How can an antibody cover a patch of aromatic and aliphatic side chains while also satisfying the charges and exposed backbone around it? That is the problem posed by this site on a STAS/SEC14 domain-containing protein from Rufibacter, where helices meet a lysine-rich loop. All structures here are computational predictions, and every outcome is calculated from the modelled interface rather than measured.

Target sequence: MDPVETESFKVLLNESHQIGILIWKREISLEECQQGLRELFYLLDEHELGKCLIDTNHRGELSSEAEEWEISLLQNDKLTFKAKELHIALLMSEEKYQKMIHDYSLDRVCKYNLPIKINYFTHNEEAMDWLIHEPPVNSK

Starting antibody Fv: VH: QVQLVQSGAEVKKPGASVKVSCKAFGYTVSDYGMHWVRQAPGQGLEWVGWIIFADGYTKYAQKFQGRVTMTRDTSISTAYMELSRLRSDDTAVYYCARGQPVNLVPFLDVWGQGTMVTVSS VL: DIQMTQSPSSVSASVGDRVTIACRASQDIAKQLNWYQQRPGKAPQLLIYAADRLESGVPSRFSGSGSGTDFTLTINSLQPEDFATYYCQQGDLLSSTFGGGTKLEIK

Predicted starting complex, target first:
């Protein structure tokens, strides 16, 4: 099970815990954002996974174009996957986390009707711990 | 208003090629992919393939592999499907339809009006 | 490739009737199934996605259900504009497959 790796991202499977992992390696364009997410969702469905971690520590600021596109995926209610529910741990820098809380960006996630739980972390161990201890959601 | 407008009907002889265009209006094409679906007279729907506007990524149904080429020009919001080595059983209405570039199950939420391609000797 | 089987191939019904159309996948596709309506001479239109979610603007008399291999489209209280052909569809990154269609005719 070989990881998919480009200059902008890496997608791999943590086989012991059945967690899909997407790592953004640097700043990304809209097309790179779509490429990485497409590879992640392919991995999730191929292995029937309900858990993933997205590491944004090296991504920097997302362009307005890419950010609006990501939000539209959730708001249009048309993103799908095989798992009954998807748990997403978003790993980010402390600075980004504090900016997000200050701007009340977390409330945006509650405005969609998808079977997705998104939690935000600044430490990898805490993100992995949350994913590991949540019940599996990939069974139908 | 989100809309897809296709090029006009084509009449071709066996062995020729056809190129159908699909111009998008009312949305940002780089946020989506474009699928092509055909329908022979009196028959059901048959998926031909898709292309992602942002990066040009394509996938084709196995039946069409080697005969179909999908391209796009983002600057004019237009997708193209070219089918070569035409046969009489390629006679069909060819539709373009919009889908998300990430989803594994294509939600074809906006469709073009269709382009009739007739292949006859 | 996943095969999609629709039944019945056609059905006659009256305005006001309740109609159920079935779609079966050759393997487990979870809820990754869509329904389309095609009126005569028109392009198809998305009706239901993800097995049971109504597309915006679709009347509430339409509903979808199912998971795994067996799926159902139900139309409650048929209206004149509902006489059309209905297609189920599944897909993945490698391909997409439509069912053979179910023609709903007025009687």
């Amino acid at each position: 099970m070989d990881p998919v790796e480009t200059e902008s991202f890496k997608v791999l499977l943590n086989e012991s815990h059945q967690i899909g992992i997407l790592i953004w390696k640097r700043e990304i364009s809209l097309e790179e954002c779509q490429q990485g997410l497409r590879e992640l969702f392919y991995l999730l469905d191929e292995h029937e996974l309900g858990k993933c971690l997205i590491d944004t520590n090296h991504r920097g600021e997302l362009s307005s174009e890419a950010e609006e596109w990501e939000i539209s995926l959730l708001q249009n209610d048309k993103l799908t996957f095989k798992a009954k529910e998807l748990h997403i741990a978003l790993l980010m820098s402390e600075e980004k986390y504090q900016k997000m809380i200050h701007d009340y960006s977390l409330d945006r996630v509650c405005k969609y009707n998808l079977p997705i739980k998104i939690n935000y972390f600044t430490h990898n161990e805490e993100a992995m711990d949350w994913l590991i201890h949540e019940p599996p959601v990939n069974s139908k | 208003q989100v809309q897809l407008v296709q090029s006009g009907a084509e009449v071709k002889k066996p062995g020729a090629s056809v190129k159908v265009s699909c111009k998008a209006f009312g949305y940002t094409v780089s946020d989506y992919g474009m699928h092509w679906v055909r329908q022979a007279p009196g028959q059901g729907l048959e998926w031909v393939g898709w292309i992602i506007f942002a990066d040009g990524y394509t996938k084709y149904a196995q039946k069409f592999q080697g005969r179909v080429t999908m391209t796009r020009d983002t600057s004019i919001s237009t997708a193209y499907m070219e089918l070569s080595r035409l046969r009489s059983d390629d006679t069909a209405v060819y539709y373009c339809a919009r889908g998300q570039p990430v989803n594994l199950v294509p939600f074809l939420d906006v469709w073009g009006q269709g382009t009739m391609v007739t292949v006859s000797s | 490739d996943i095969q999609m089987t629709q039944s019945p191939s056609s059905v006659s019904a009256s305005v006001g009737d309740r109609v159920t159309i079935a779609c079966r996948a050759s393997q487990d596709i979870a809820k990754q199934l869509n329904w389309y309506q095609q009126r005569p001479g028109k392009a198809p239109q998305l009706l239901i996605y993800a097995a049971d979610r109504l597309e915006s603007g679709v009347p509430s008399r339409f509903s979808g259900s199912g998971s795994g291999t067996d799926f159902t489209l139900t139309i409650n209280s048929l209206q004149p504009e509902d006489f059309a052909t209905y297609y189920c569809q599944q897909g993945d990154l490698l391909s997409s497959t439509f069912g053979g269609g179910t023609k709903l005719e007025i009687k």

Antibody residues are marked VH or VL and numbered sequentially along each chain. Each variant is made from, and compared with, the best design so far, called the template.

We begin with VH N103W in CDR-H3. The asparagine rests against target L79 and hydrogen-bonds to the backbone of target T80. This variant is predicted to bind much more weakly. Its placement on the target is too uncertain to show contacts, but tryptophan is probably too bulky to replace a small amide beside the backbone.

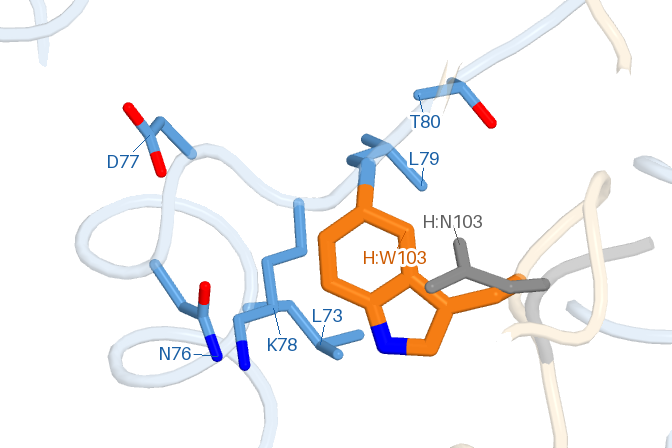
VH N103W near target K78, L79 and T80, with the old side chain gray, the new one orange and target residues blue. Only one of the repeated predictions is pictured each time, with dashes for its possible hydrogen bonds; the text goes by what most predictions agree on, which may be fewer bonds.

Next door, VH L104P replaces a leucine that touches target Y42. Predicted binding is stronger, and this variant becomes the template. The proline lies against target F41, D45 and F81, while VH V102 gains contact with target Q34, R38 and L73. Hydrogen bonds from VH P101 to target R38 and from VH N103 to target T80 disappear. Proline restricts the backbone and may settle the loop into a shape whose closer packing outweighs those losses.

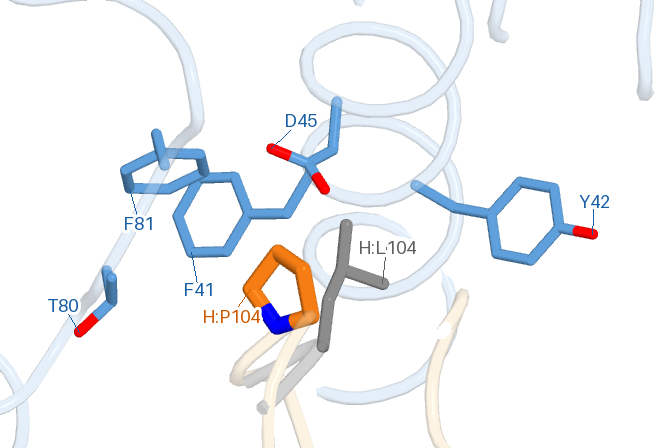
VH L104P beside target F41, Y42, D45 and F81.

VH V102Y alters that valine, now surrounded by target Q34, L37, R38, F41, W69 and L73. The change is predicted to destabilize the complex severely. No reliable binding geometry emerges; a tyrosine ring may simply overfill the pocket.

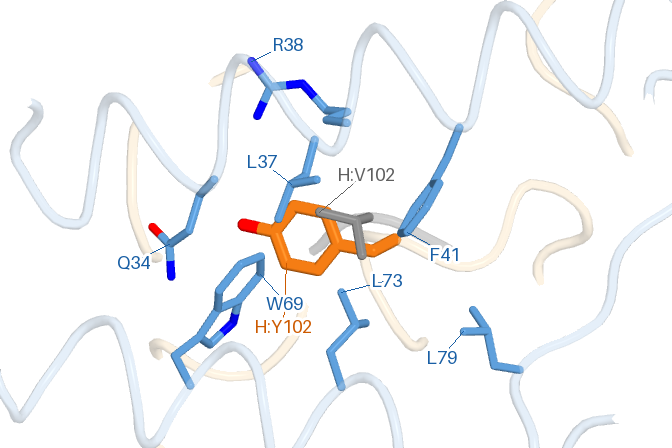
VH V102Y among target L37, F41, W69 and L73.

VH V102T keeps the valine's branched shape in the same pocket but exchanges a methyl for a hydroxyl. Predicted binding is far weaker. The contacts cannot be assigned, but with size nearly unchanged, the cost of burying a polar group is a plausible cause.

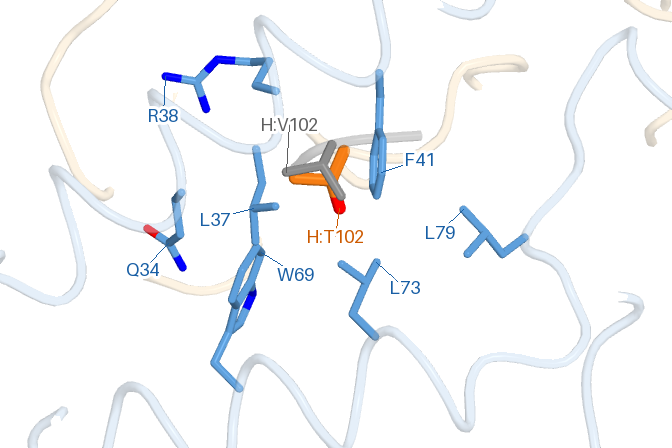
VH V102T with target L37, F41, W69 and L73 around it.

VH V102L offers those same target residues a hydrocarbon that is larger by one carbon. It is predicted to bind much more weakly, again without a dependable model of the complex. Together, the tyrosine, threonine and leucine results suggest that this pocket selects for both compact shape and nonpolar character.

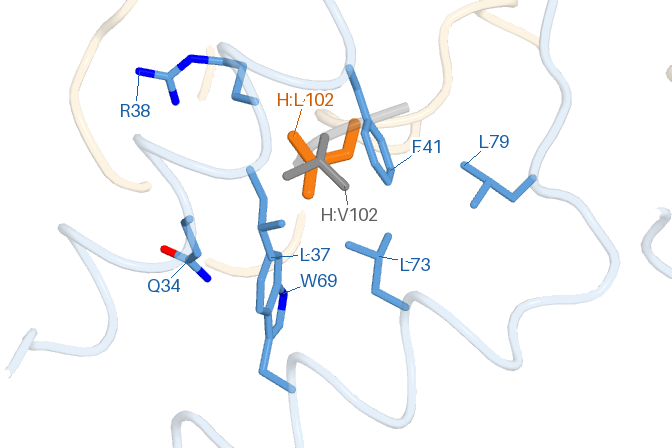
VH V102L facing target L37, F41, W69 and L73.

VH P101L replaces a proline that sits against target Q34 and W69. Predicted binding weakens sharply. The leucine cannot be placed with confidence, but the proline ring may be needed to shape the loop that presents VH V102.

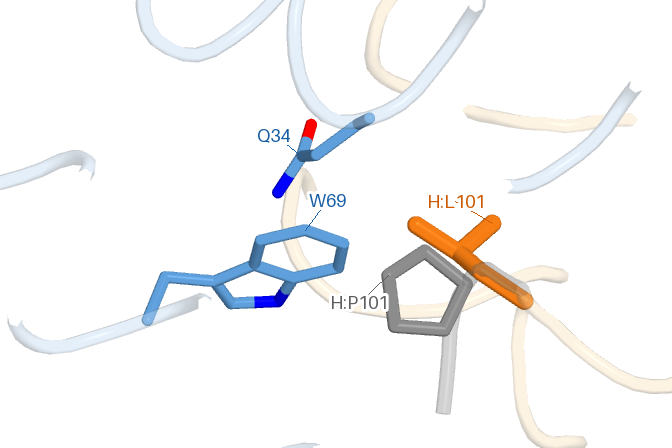
VH P101L next to target Q34 and W69.

Toward the base of CDR-H3, VH D109S removes an aspartate that only grazes target K78 in the template. This is predicted to destabilize the complex greatly. Serine makes no persistent target contact, and VH V102 loses touch with target Q34, R38 and L73. The aspartate may support the loop's conformation or offset the lysine's charge, roles that its slight direct contact would understate.

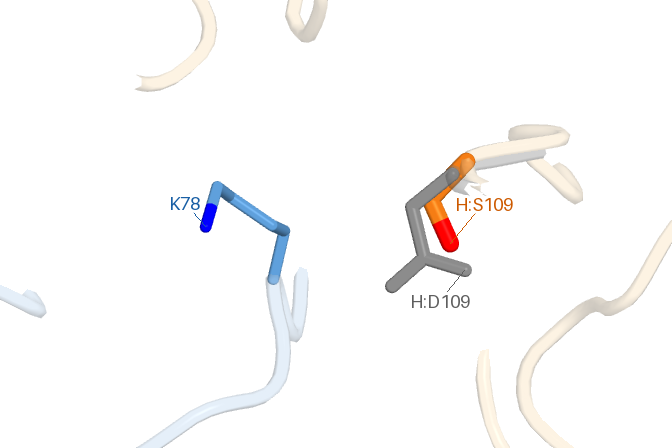
VH D109S and target K78.

In CDR-H2, VH I52T changes an isoleucine that leans on target R38. Predicted binding is about the same, and the template keeps isoleucine. Threonine hardly reaches the arginine and some CDR-H3 packing is lost, but VH W50 and the backbone of VH P101 now engage target R38, which may compensate.

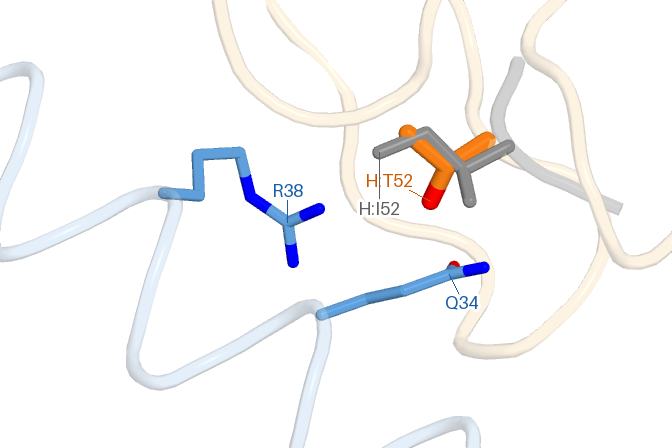
VH I52T near target Q34 and R38.

The next variant combines VH D55L, VH F107W and VL A30Q. The aspartate touches target E31, hydrogen-bonds to target Q35 and forms a salt bridge with target R38; the phenylalanine and alanine contact target K78 and K82, respectively. The combination is predicted to bind far more weakly and yields no trustworthy arrangement. Losing the aspartate's polar interactions could contribute, but the effect cannot be pinned on any one change.

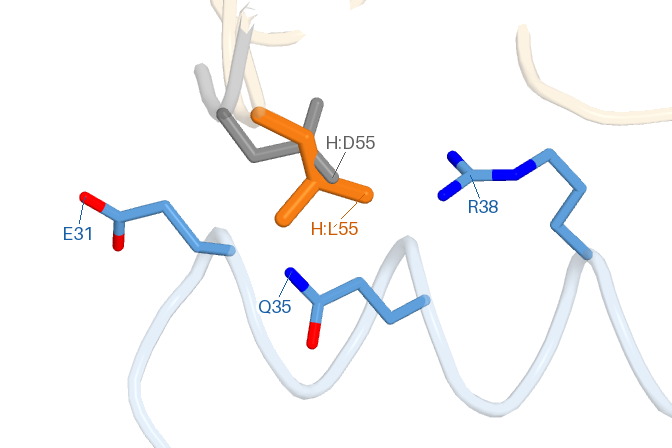
VH D55L near target E31, Q35 and R38, with the variant superimposed on the template's pose.

VL L94S, in CDR-L3, replaces a leucine in contact with target R38 and Y42. Predicted binding is essentially unchanged, and the change is not kept. Serine has no lasting contact with the target, while VH N103 regains its hydrogen bond to target T80 and some other contacts fall away. The leucine's packing appears dispensable.

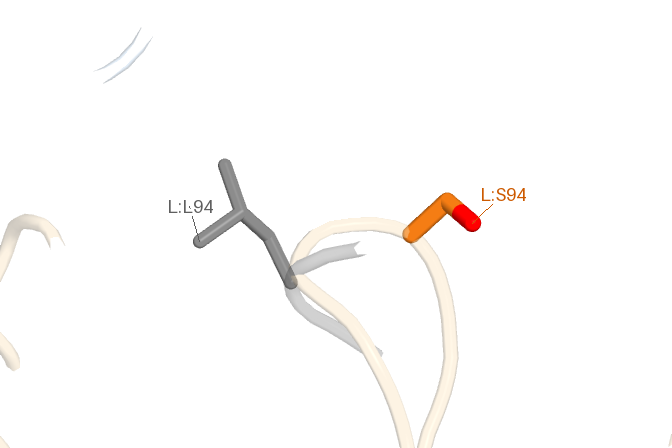
VL L94S, with the template superimposed on the new pose and no target residue close enough to draw.

VH F107W now comes alone, enlarging the ring that lies against target K78. Predicted binding is weaker. Tryptophan spreads across target D77, K78, L79 and T80, but VH V102 loses target Q34, VH P104 loses target F81, and VL Q32 loses its hydrogen bond to the target T80 backbone. Although VH N103 recovers its own bond there, the larger ring seems to gain contact at its neighbours' expense.

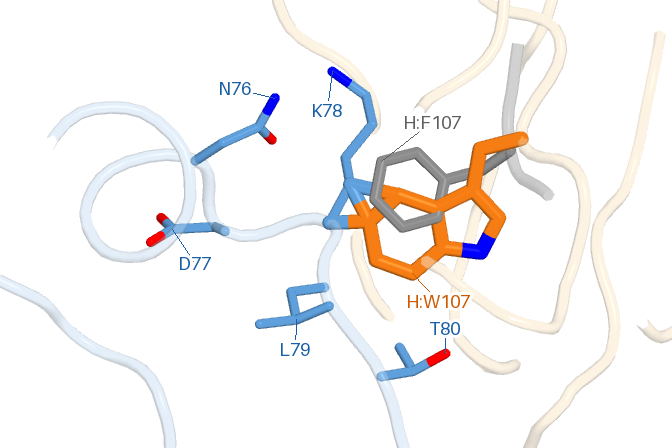
VH F107W alongside target D77, K78, L79 and T80.

VH Q100S shortens a glutamine that rests on target L73. The variant is predicted to bind more weakly. Serine only brushes that leucine, and VH V102 loses contact with target Q34, R38 and L73. A longer side chain here probably helps keep the neighbouring stretch of loop seated.

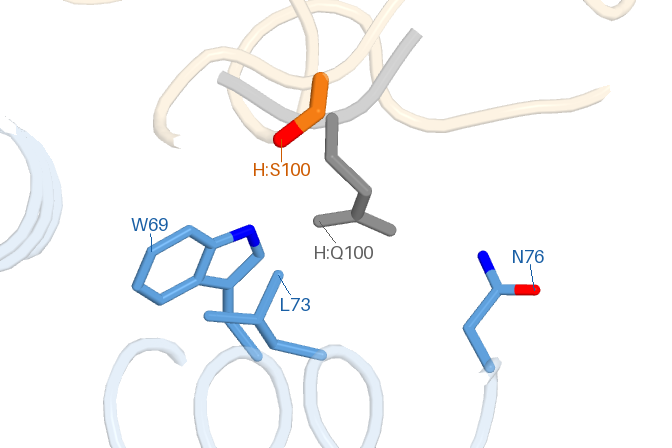
VH Q100S near target W69, L73 and N76.

VH F107T puts a small polar residue in place of the phenylalanine on target K78. The change is predicted to stabilize the complex and joins VH L104P in the template. Threonine still touches the lysine, while VH Q100 gains a hydrogen bond to target N76 and VH N103 bonds to the target T80 backbone. Some VL packing is lost. Read alongside the tryptophan result, this suggests that less bulk lets nearby polar groups meet the target loop more comfortably.

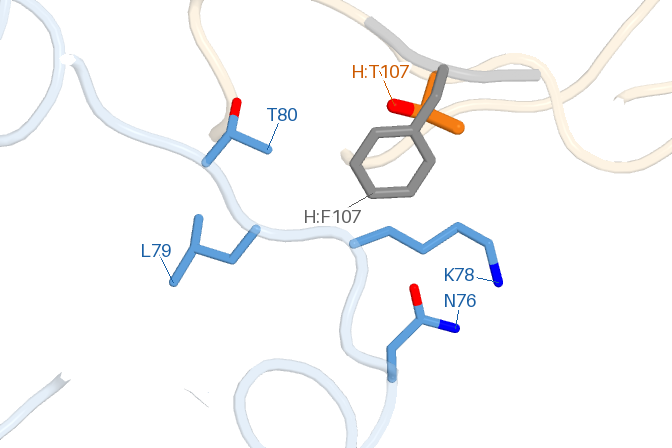
VH F107T beside target N76, K78, L79 and T80.

VH S30T, VH D31N and VH Q100E are made together. In CDR-H1, the serine and aspartate hydrogen-bond through their backbones to target Q34 and W69, respectively, and the aspartate also lies against that tryptophan. The glutamine touches target L73 and bonds to target N76. This variant is predicted to bind more tightly and becomes the template. All those interactions persist, and VH E100 adds packing against target N76. VH V105 and VL A50 now reach target T80 and VL L94 regains target Y42, though VL R53 loses a salt bridge to target D77. A subtle reseating may explain the gain, with no single change separable from the others.

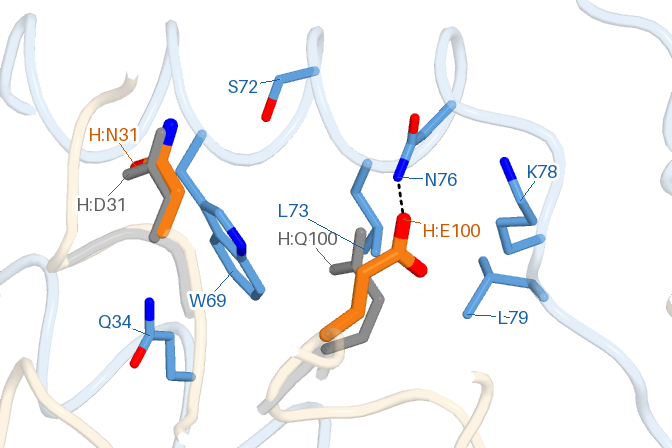
VH Q100E and VH D31N with target Q34, W69, L73 and N76.

This is the best design overall, carrying VH S30T, D31N, Q100E, L104P and F107T. It is predicted to bind much more tightly than the start, and its interface is modelled with confidence.

Final antibody Fv: VH: QVQLVQSGAEVKKPGASVKVSCKAFGYTVTNYGMHWVRQAPGQGLEWVGWIIFADGYTKYAQKFQGRVTMTRDTSISTAYMELSRLRSDDTAVYYCARGEPVNPVPTLDVWGQGTMVTVSS VL: DIQMTQSPSSVSASVGDRVTIACRASQDIAKQLNWYQQRPGKAPQLLIYAADRLESGVPSRFSGSGSGTDFTLTINSLQPEDFATYYCQQGDLLSSTFGGGTKLEIK

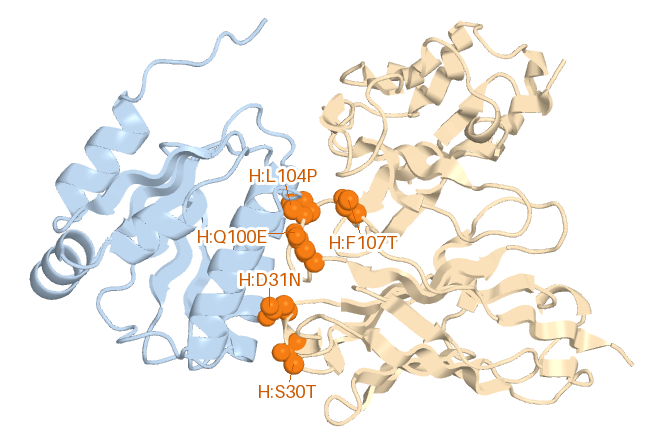
The whole final complex, with the target pale blue, the antibody pale orange and side chains that differ from the start as orange spheres.

For this target, the predictions favor an interface centred on CDR-H3. A valine at VH 102 fills the pocket lined by target L37, F41, W69 and L73, with prolines at VH 101 and 104 packing nearby. An asparagine at VH 103 hydrogen-bonds to the backbone of target K78 and T80. A long polar side chain suits VH 100, where it reaches target L73 and N76, while threonine is preferred to an aromatic ring at VH 107 and aspartate to serine at VH 109.

Around this core, the final model pairs VH D55 with target Q35, VL Q32 with target D45 and VL E55 with target K78, though none of these is tested alone. VH 52 and VL 94 each tolerate a smaller polar residue. The predictions argue against enlarging VH 102, 103 or 107, making VH 102 polar, exchanging the VH 101 proline for leucine, or trimming VH 100 or 109 to serine.